Side-chain substitutions in a minibinder against a Prevotella 3-hydroxyacyl-ACP dehydratase

The surface that the binder covers on this Prevotella 3-hydroxyacyl-ACP dehydratase runs from a short helix and its aromatic loop, across the start of a second helix, to an exposed strand edge. It offers hydrophobic side chains, backbone hydrogen-bonding groups and scattered charges. The binder is an 88-residue helical miniprotein. All structures and binding outcomes here are computed predictions, with no experimental measurement behind them.

Target sequence: MILQNQLYTISDHKTEGGKDIFTVALNPECFIYKAHFPGNPITPGVCIVQTCAELLGEITGKKMEIIAAKDIKFLNVLSPLTTATVDFAFSAVASDGDNTTAKISVTDGNEVFATVAFTCSAH

Starting binder: EEEELRFFFRNLPEDFSEEERREYRRLFLKARREYIRIMMEPFPRSRFELRIMKLFLSIYSYVLRSGGGFSAEDRREIIREMREVLSQ

A model of the two together, with the target as the first chain:
């Protein structure tokens, strides 16, 4: 895990209709926010995608590396100053050998911050 | 933006030559332009663009490990990674 317990912590993990939903608390004191951006912390898009891969690792019980991205959209700015917790809702999780595809919606119930569709491989 | 660049360019190791300092700055600015372009568009499908994304993830992992100050070895590793990605 690169980002877990540094950029975010998992505060809840539940399943609804067989789909995993993680609630994560963002850490505004994370050094990444000093770099991105000083005085204006904004979660880097690459960190959102990496968080998806780390949470997919929680689902699969395997360390996941991103190997392809089908569709990633960043729809609204995700700042730890305005959004303390955010849900990562997984759908379409499917494994074929060591490869796992997934779709994720990143939302606080009011705004959708990102949608991610990617493929990871087990390490 | 200007403060971001200052963060990444300050406190370069004293044992960096002037050539190494110029190369670090040049490669970082080039990689950053590609990264910003990629993040402003639908996610890239090319191997190069995925490698740029992974490069910046690696850079952010060095930020986390160092507590905001990069070691000389970290900076050399970042240069090596930038060379590998950008000189395809």
């Amino acid at each position: 895990m690169i980002l877990q317990n540094q950029l975010y912590t998992i505060s809840d993990h539940k399943t609804e209709g067989g789909k995993d939903i993680f609630t994560v608390a963002l850490n505004p004191e994370c050094f990444i926010y000093k770099a991105h951006f000083p005085g204006n912390p904004i979660t880097p898009g690459v960190c959102i995608v990496q968080t998806c891969a780390e949470l997919l690792g929680e689902i699969t019980g395997k360390k996941m590396e991103i190997i392809a991205a089908k569709d990633i959209k960043f729809l609204n700015v995700l700042s730890p100053l305005t959004t303390a917790t955010v849900d990562f809702a997984f759908s379409a999780v499917a494994s074929d050998g060591d490869n796992t595809t997934a779709k994720i919606s990143v939302t606080d119930g009011n705004e959708v911050f990102a949608t991610v569709a990617f493929t990871c491989s087990a390490h | 933006e200007e403060e971001e660049l200052r963060f990444f360019f300050r406190n370069l190791p004293e044992d960096f030559s002037e050539e190494e300092r110029r190369e670090y700055r040049r490669l970082f600015l080039k990689a950053r332009r590609e990264y910003i372009r990629i993040m402003m568009e639908p996610f890239p499908r090319s191997r190069f663009e995925l490698r740029i994304m992974k490069l910046f993830l690696s850079i952010y992992s060095y930020v986390l490990r160092s507590g905001g100050g990069f070691s000389a070895e970290d900076r050399r590793e970042i240069i090596r990674e930038m060379r590998e990605v950008l000189s395809q």

Initially, the binder's first helix lies against target A35, F37 and P38, its second meets G45, V46 and F74, and the following loop touches the strand at A69 and I72. Its third helix stretches from target E65 and I66 to F31 and I32. Each candidate is made from, and compared with, the best design so far, called the incumbent. Substitutions always refer to the binder.

1. There is reason to expect that L50->P makes binding weaker. Binder L50, in the third helix, only grazes target I66, I67 and A68, and with proline the complex cannot be modelled reliably. Proline lacks a backbone amide hydrogen and may distort a helix that supplies much of the interface. The starting design remains the incumbent.

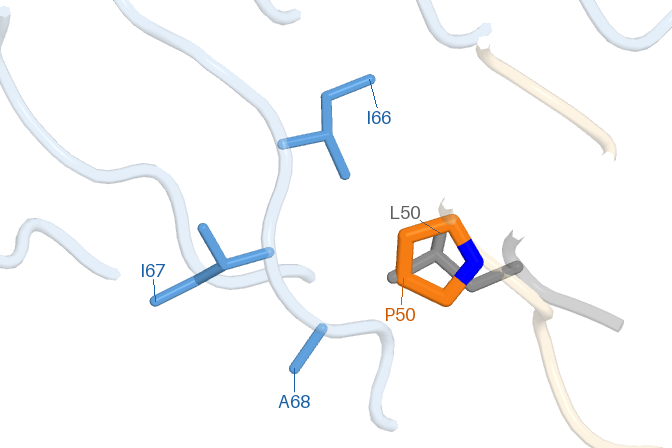
L50->P beside target I66, I67 and A68, with the old side chain gray, the new one orange and target residues blue. These views use one predicted model apiece and draw its polar contacts as dashes; the text counts only contacts that most of the models share.

2. F43->W, compared with the incumbent, is predicted to roughly preserve affinity. This loop residue keeps its backbone hydrogen bond to target I72, while its packing moves from target A69 and I72 to K70 and D71. The larger ring appears to trade one resting place for another of similar value, and phenylalanine stays.

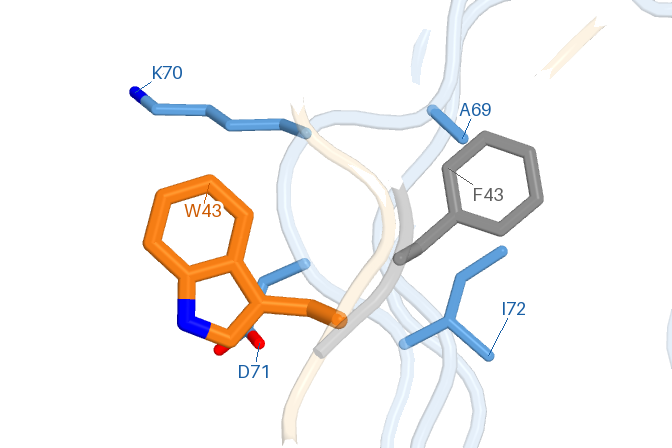
F43->W with target A69, K70, D71 and I72.

3. Predicted affinity following E41->D turns out essentially unchanged. Neither acid makes lasting contact with the target from this loop position, so shortening the side chain plausibly matters little. Nearby, binder F43 stops packing against target I72, at no evident cost. The substitution is not kept.

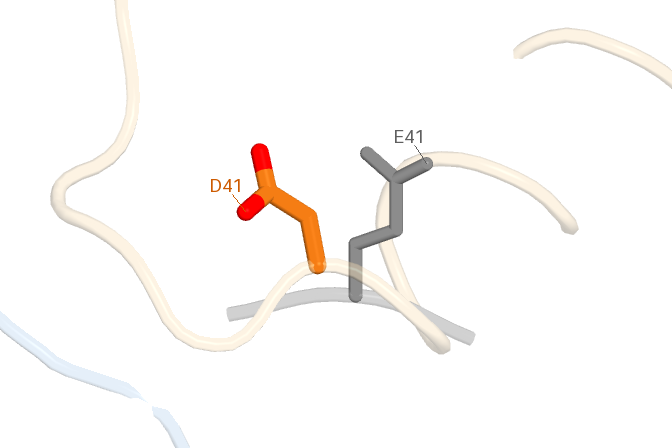
E41->D, with no target residue close enough to draw.

4. In modelled binding, the R45->K variant performs far better than the incumbent. Arginine at this loop position merely brushes target A69 and K70, whereas lysine rests against A69 and forms a backbone-to-backbone hydrogen bond with it. Binder P44 also gains contact with target K70, binder F7 with target K34, and binder Y35 hydrogen-bonds to the backbone of target V46. Since the charge is conserved, the slimmer side chain may let the loop settle onto the strand edge and seat the whole binder more closely. This candidate becomes the incumbent.

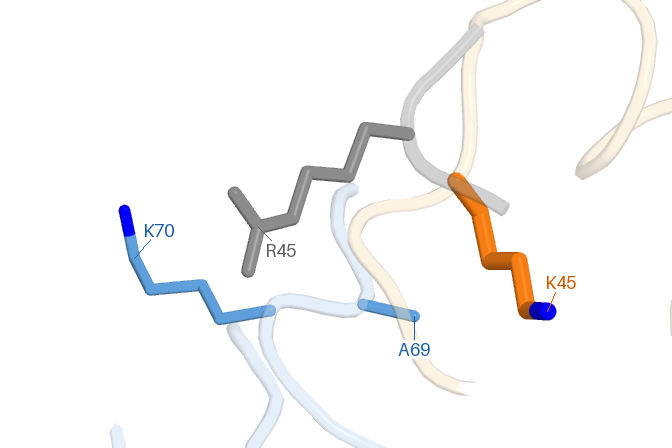
R45->K with target A69 and K70.

5. F8->I may render the binder less potent, according to the prediction. In the first helix, phenylalanine lies against target A35, but isoleucine makes no persistent contact. The shorter, branched side chain probably cannot reach so small a partner, and F8 is retained.

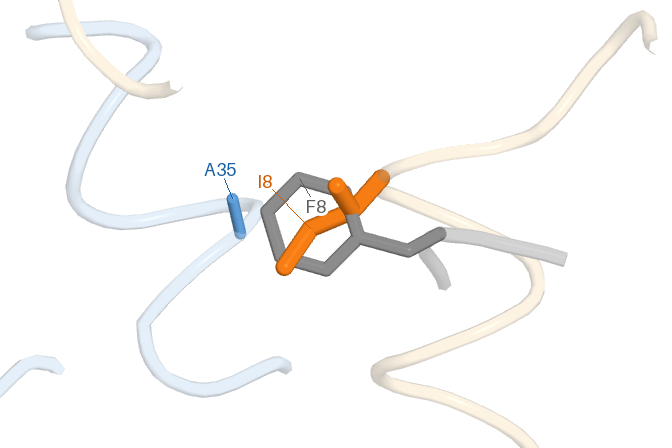
F8->I with target A35.

6. The E1->D variant shows about the same predicted binding. Either acid at the binder's N-terminus only skims target F37, so little appears to depend on its length. The incumbent stands.

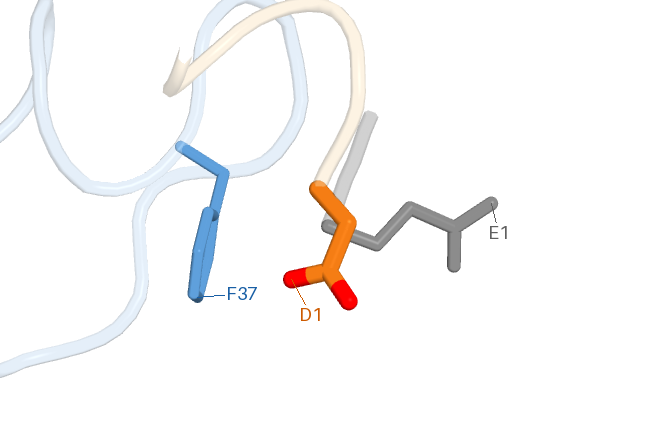
E1->D with target F37.

7. Binding is expected to be weaker with K45->Q. Glutamine loses the backbone hydrogen bond to target A69 and only lightly touches A69 and I72. The contact of binder F7 with target K34 and the hydrogen bond from binder Y35 to target V46 also disappear. Binder L50 and K54 gain packing with target I67 and I66, respectively, but this apparently does not make up for a looser loop. Lysine stays.

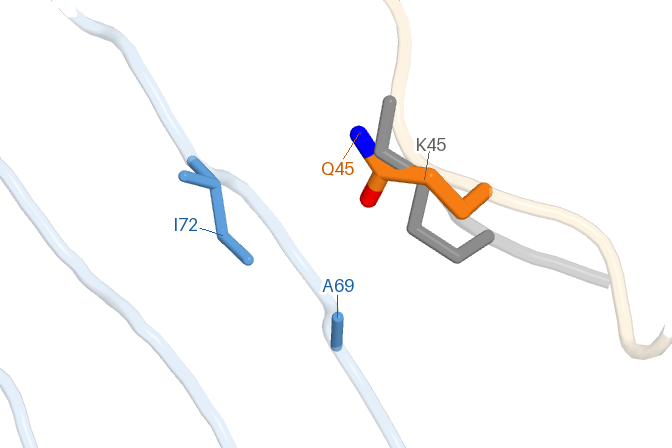
K45->Q with target A69 and I72.

8. E4->D is predicted to leave affinity close to that of the incumbent. Both residues lie against target F37 from the first helix. With the contact and the negative charge conserved, the shorter side chain seems to change little, and it is not adopted.

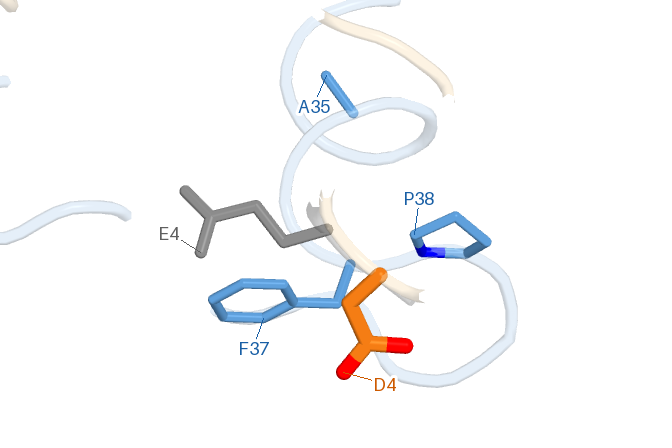
E4->D with target A35, F37 and P38.

9. Computed affinity following G67->K turns out higher. Glycine, in the loop after the third helix, has no side chain and hardly meets target F31, while lysine lies against the ring. Its methylene groups can cover an aromatic surface while its charged tip stays in water, which may account for the gain. This candidate becomes the incumbent, carrying K45 and K67.

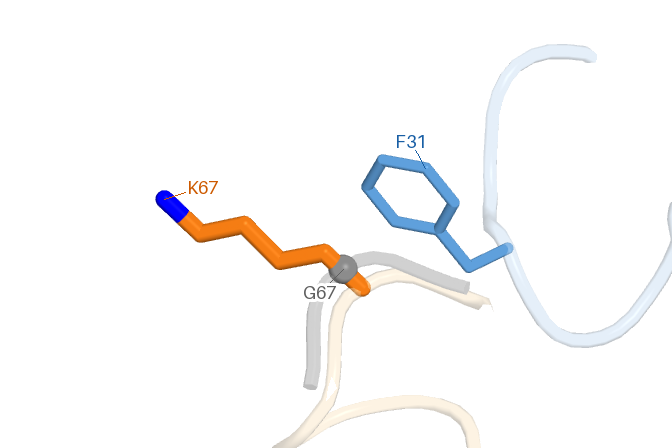
G67->K with target F31.

10. Against the target, the L50->V variant is predicted to perform on par with the incumbent. Valine, like leucine, makes only glancing contact with target I66 through A69. The position seems to tolerate a smaller aliphatic side chain without benefiting from it, so leucine remains.

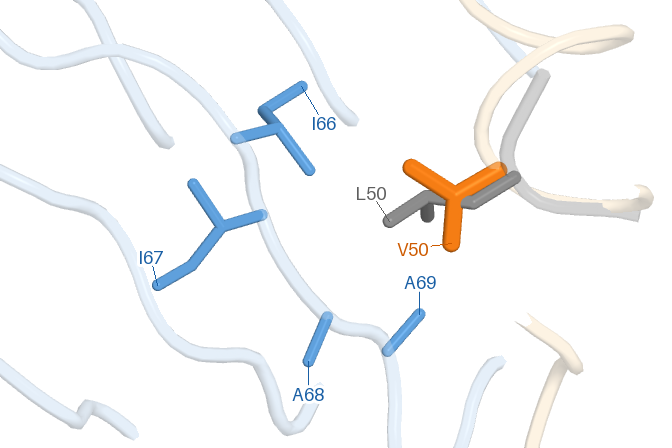
L50->V with target I66, I67, A68 and A69.

11. L50->F is expected to render the binder much less potent. Phenylalanine turns the light touch of leucine into full packing against target I66, I67 and A68, so more contact is not necessarily favorable. Given that leucine and valine are both tolerated, the rigid ring may be too bulky for the space between helix and strand. The incumbent is unchanged.

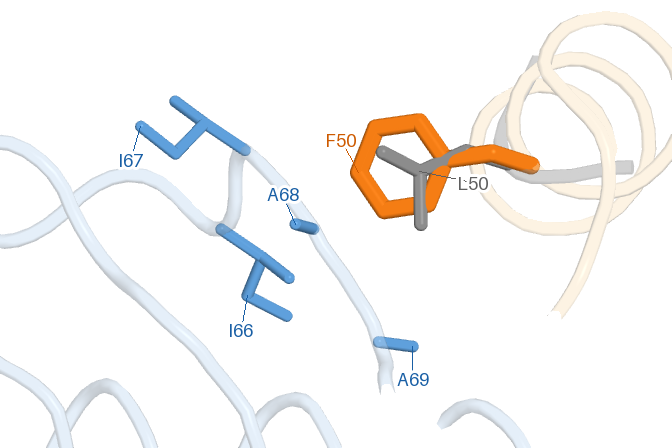
L50->F with target I66, I67, A68 and A69.

12. The E4->R variant shows better predicted binding. Arginine keeps the contact with target F37, and binder R6 replaces binder E3 against target P38. A guanidinium group can interact favorably with an aromatic ring, which neither acid tried here does well, although the adjustment along the first helix may also contribute. R4 joins K45 and K67 in the new incumbent.

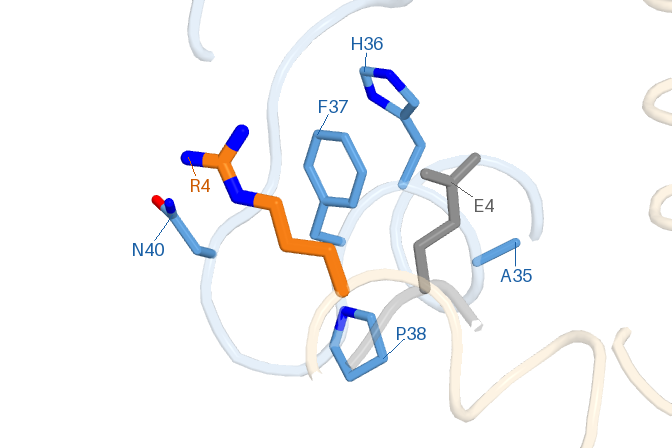
E4->R with target A35, H36, F37, P38 and N40.

13. There is reason to expect that K67->I makes binding far weaker. Lysine lies against target F31, but the isoleucine variant yields no dependable bound arrangement, so its contacts cannot be interpreted. A β-branched residue may fit poorly in the turn leaving the third helix. The substitution is discarded.

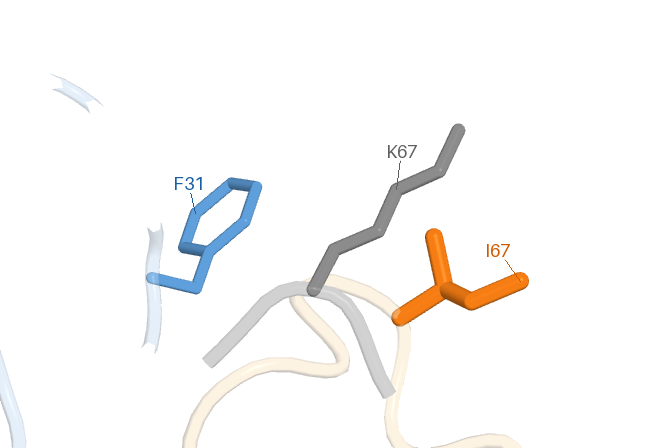
K67->I, laid onto the earlier design's pose, with target F31.

14. K67->M, compared with the incumbent, is predicted to reduce affinity greatly. Methionine still lies against target F31, so the contacts do not explain the loss. Both hydrophobic replacements fare badly, which suggests that lysine's charge or its compatibility with water matters in addition to its reach. K67 is retained.

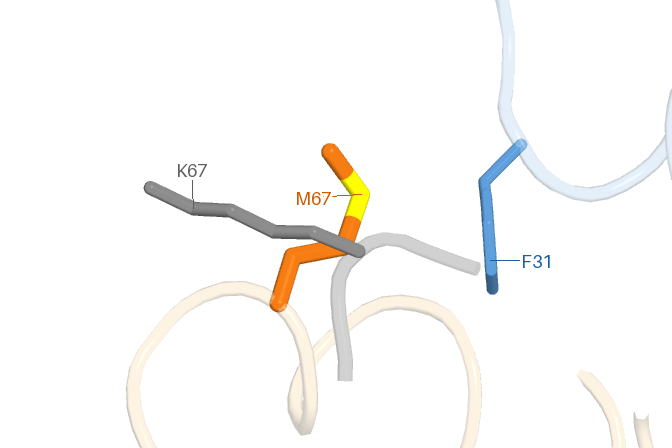
K67->M with target F31.

15. Modelled affinity following F70->L turns out higher. Neither residue at this loop position makes sustained contact with the target. Elsewhere, binder R6 gains a hydrogen bond to the backbone of target P38, and binder M53 gains packing against target V46. The effect is presumably indirect, perhaps a change in how the binder's helices sit together. The new incumbent adds L70 to R4, K45 and K67.

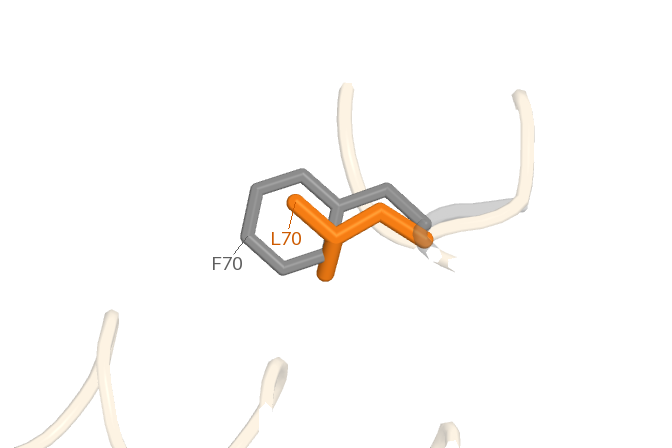
F70->L, with no target residue close enough to draw.

16. In predicted binding, the L57->R variant performs worse than the incumbent. Leucine, in the third helix, lies against target V46 and Q50. Arginine touches target I2 and Q50, hydrogen-bonds to Q50 and forms a salt bridge with target E65, but gives up V46. Binder M53 also leaves V46 for target I72. The new polar interactions apparently do not repay the lost hydrophobic cover and the cost of drawing a charge out of water. Leucine stays.

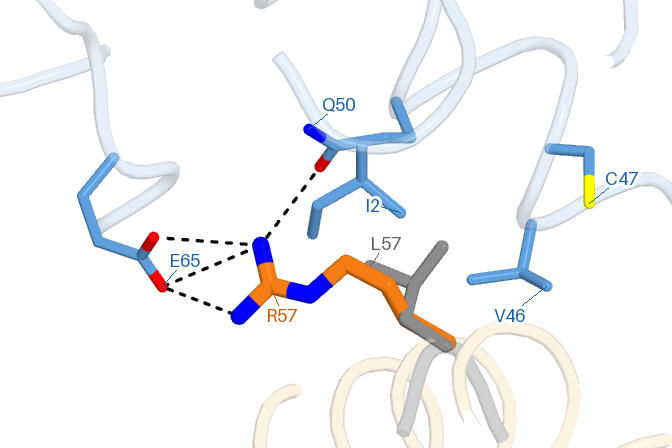
L57->R with target I2, V46, C47, Q50 and E65.

17. K45->T may render the binder less potent than the incumbent, as modelled. Threonine still rests against target A69 but lacks the backbone hydrogen bond, and binder P44 loses contact with target K70. Binder L50 gains target I67 and binder M53 gains target V49, evidently without compensating. Arginine, glutamine and threonine all miss the bond to A69, suggesting that lysine best supports the loop geometry it requires. K45 is kept.

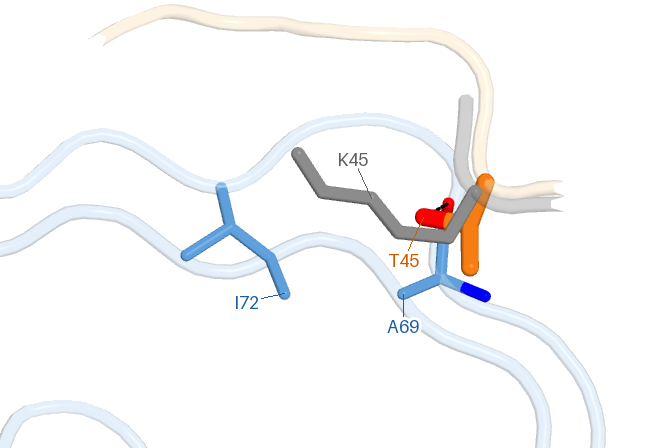
K45->T with target A69 and I72.

The best design overall is candidate 15, which carries E4->R + R45->K + G67->K + F70->L. It is predicted to bind far better than the starting design, and its interface is modelled with confidence.

Final binder: EEERLRFFFRNLPEDFSEEERREYRRLFLKARREYIRIMMEPFPKSRFELRIMKLFLSIYSYVLRSKGGLSAEDRREIIREMREVLSQ

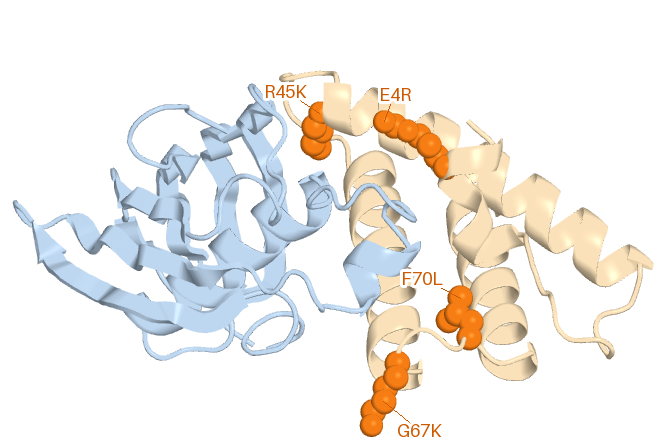
The whole final complex, with the target pale blue, the binder pale orange and the side chains that differ from the start as orange spheres.

The predictions favor a binder that covers the hydrophobic patch around target V46 and hydrogen-bonds to the neighboring strand edge. Binder Y35, M53, L57 and Y60 converge on V46, with Y60 also reaching target I32, H36, P44 and C47; of these binder positions only 57 is varied, and leucine is preferred to arginine. At the strand, lysine at binder position 45 accompanies the backbone bond to target A69, while binder K54, untested here, pairs with target E65 and the backbone of I66. Binder position 50 suits a modest aliphatic residue such as leucine or valine.

At the margins, the predictions favor long, positively charged side chains against the target's aromatic rings: arginine at binder position 4 for F37, and lysine at 67 for F31. They also prefer phenylalanine at binder position 8, which reaches target A35, and leucine at 70, away from the interface. The tested changes at binder positions 1, 41 and 43 make little difference. The choices predicted to be worth avoiding are proline or phenylalanine at binder position 50, isoleucine at 8, isoleucine or methionine at 67, arginine at 57, and replacements at 45 that give up the backbone bond to the strand.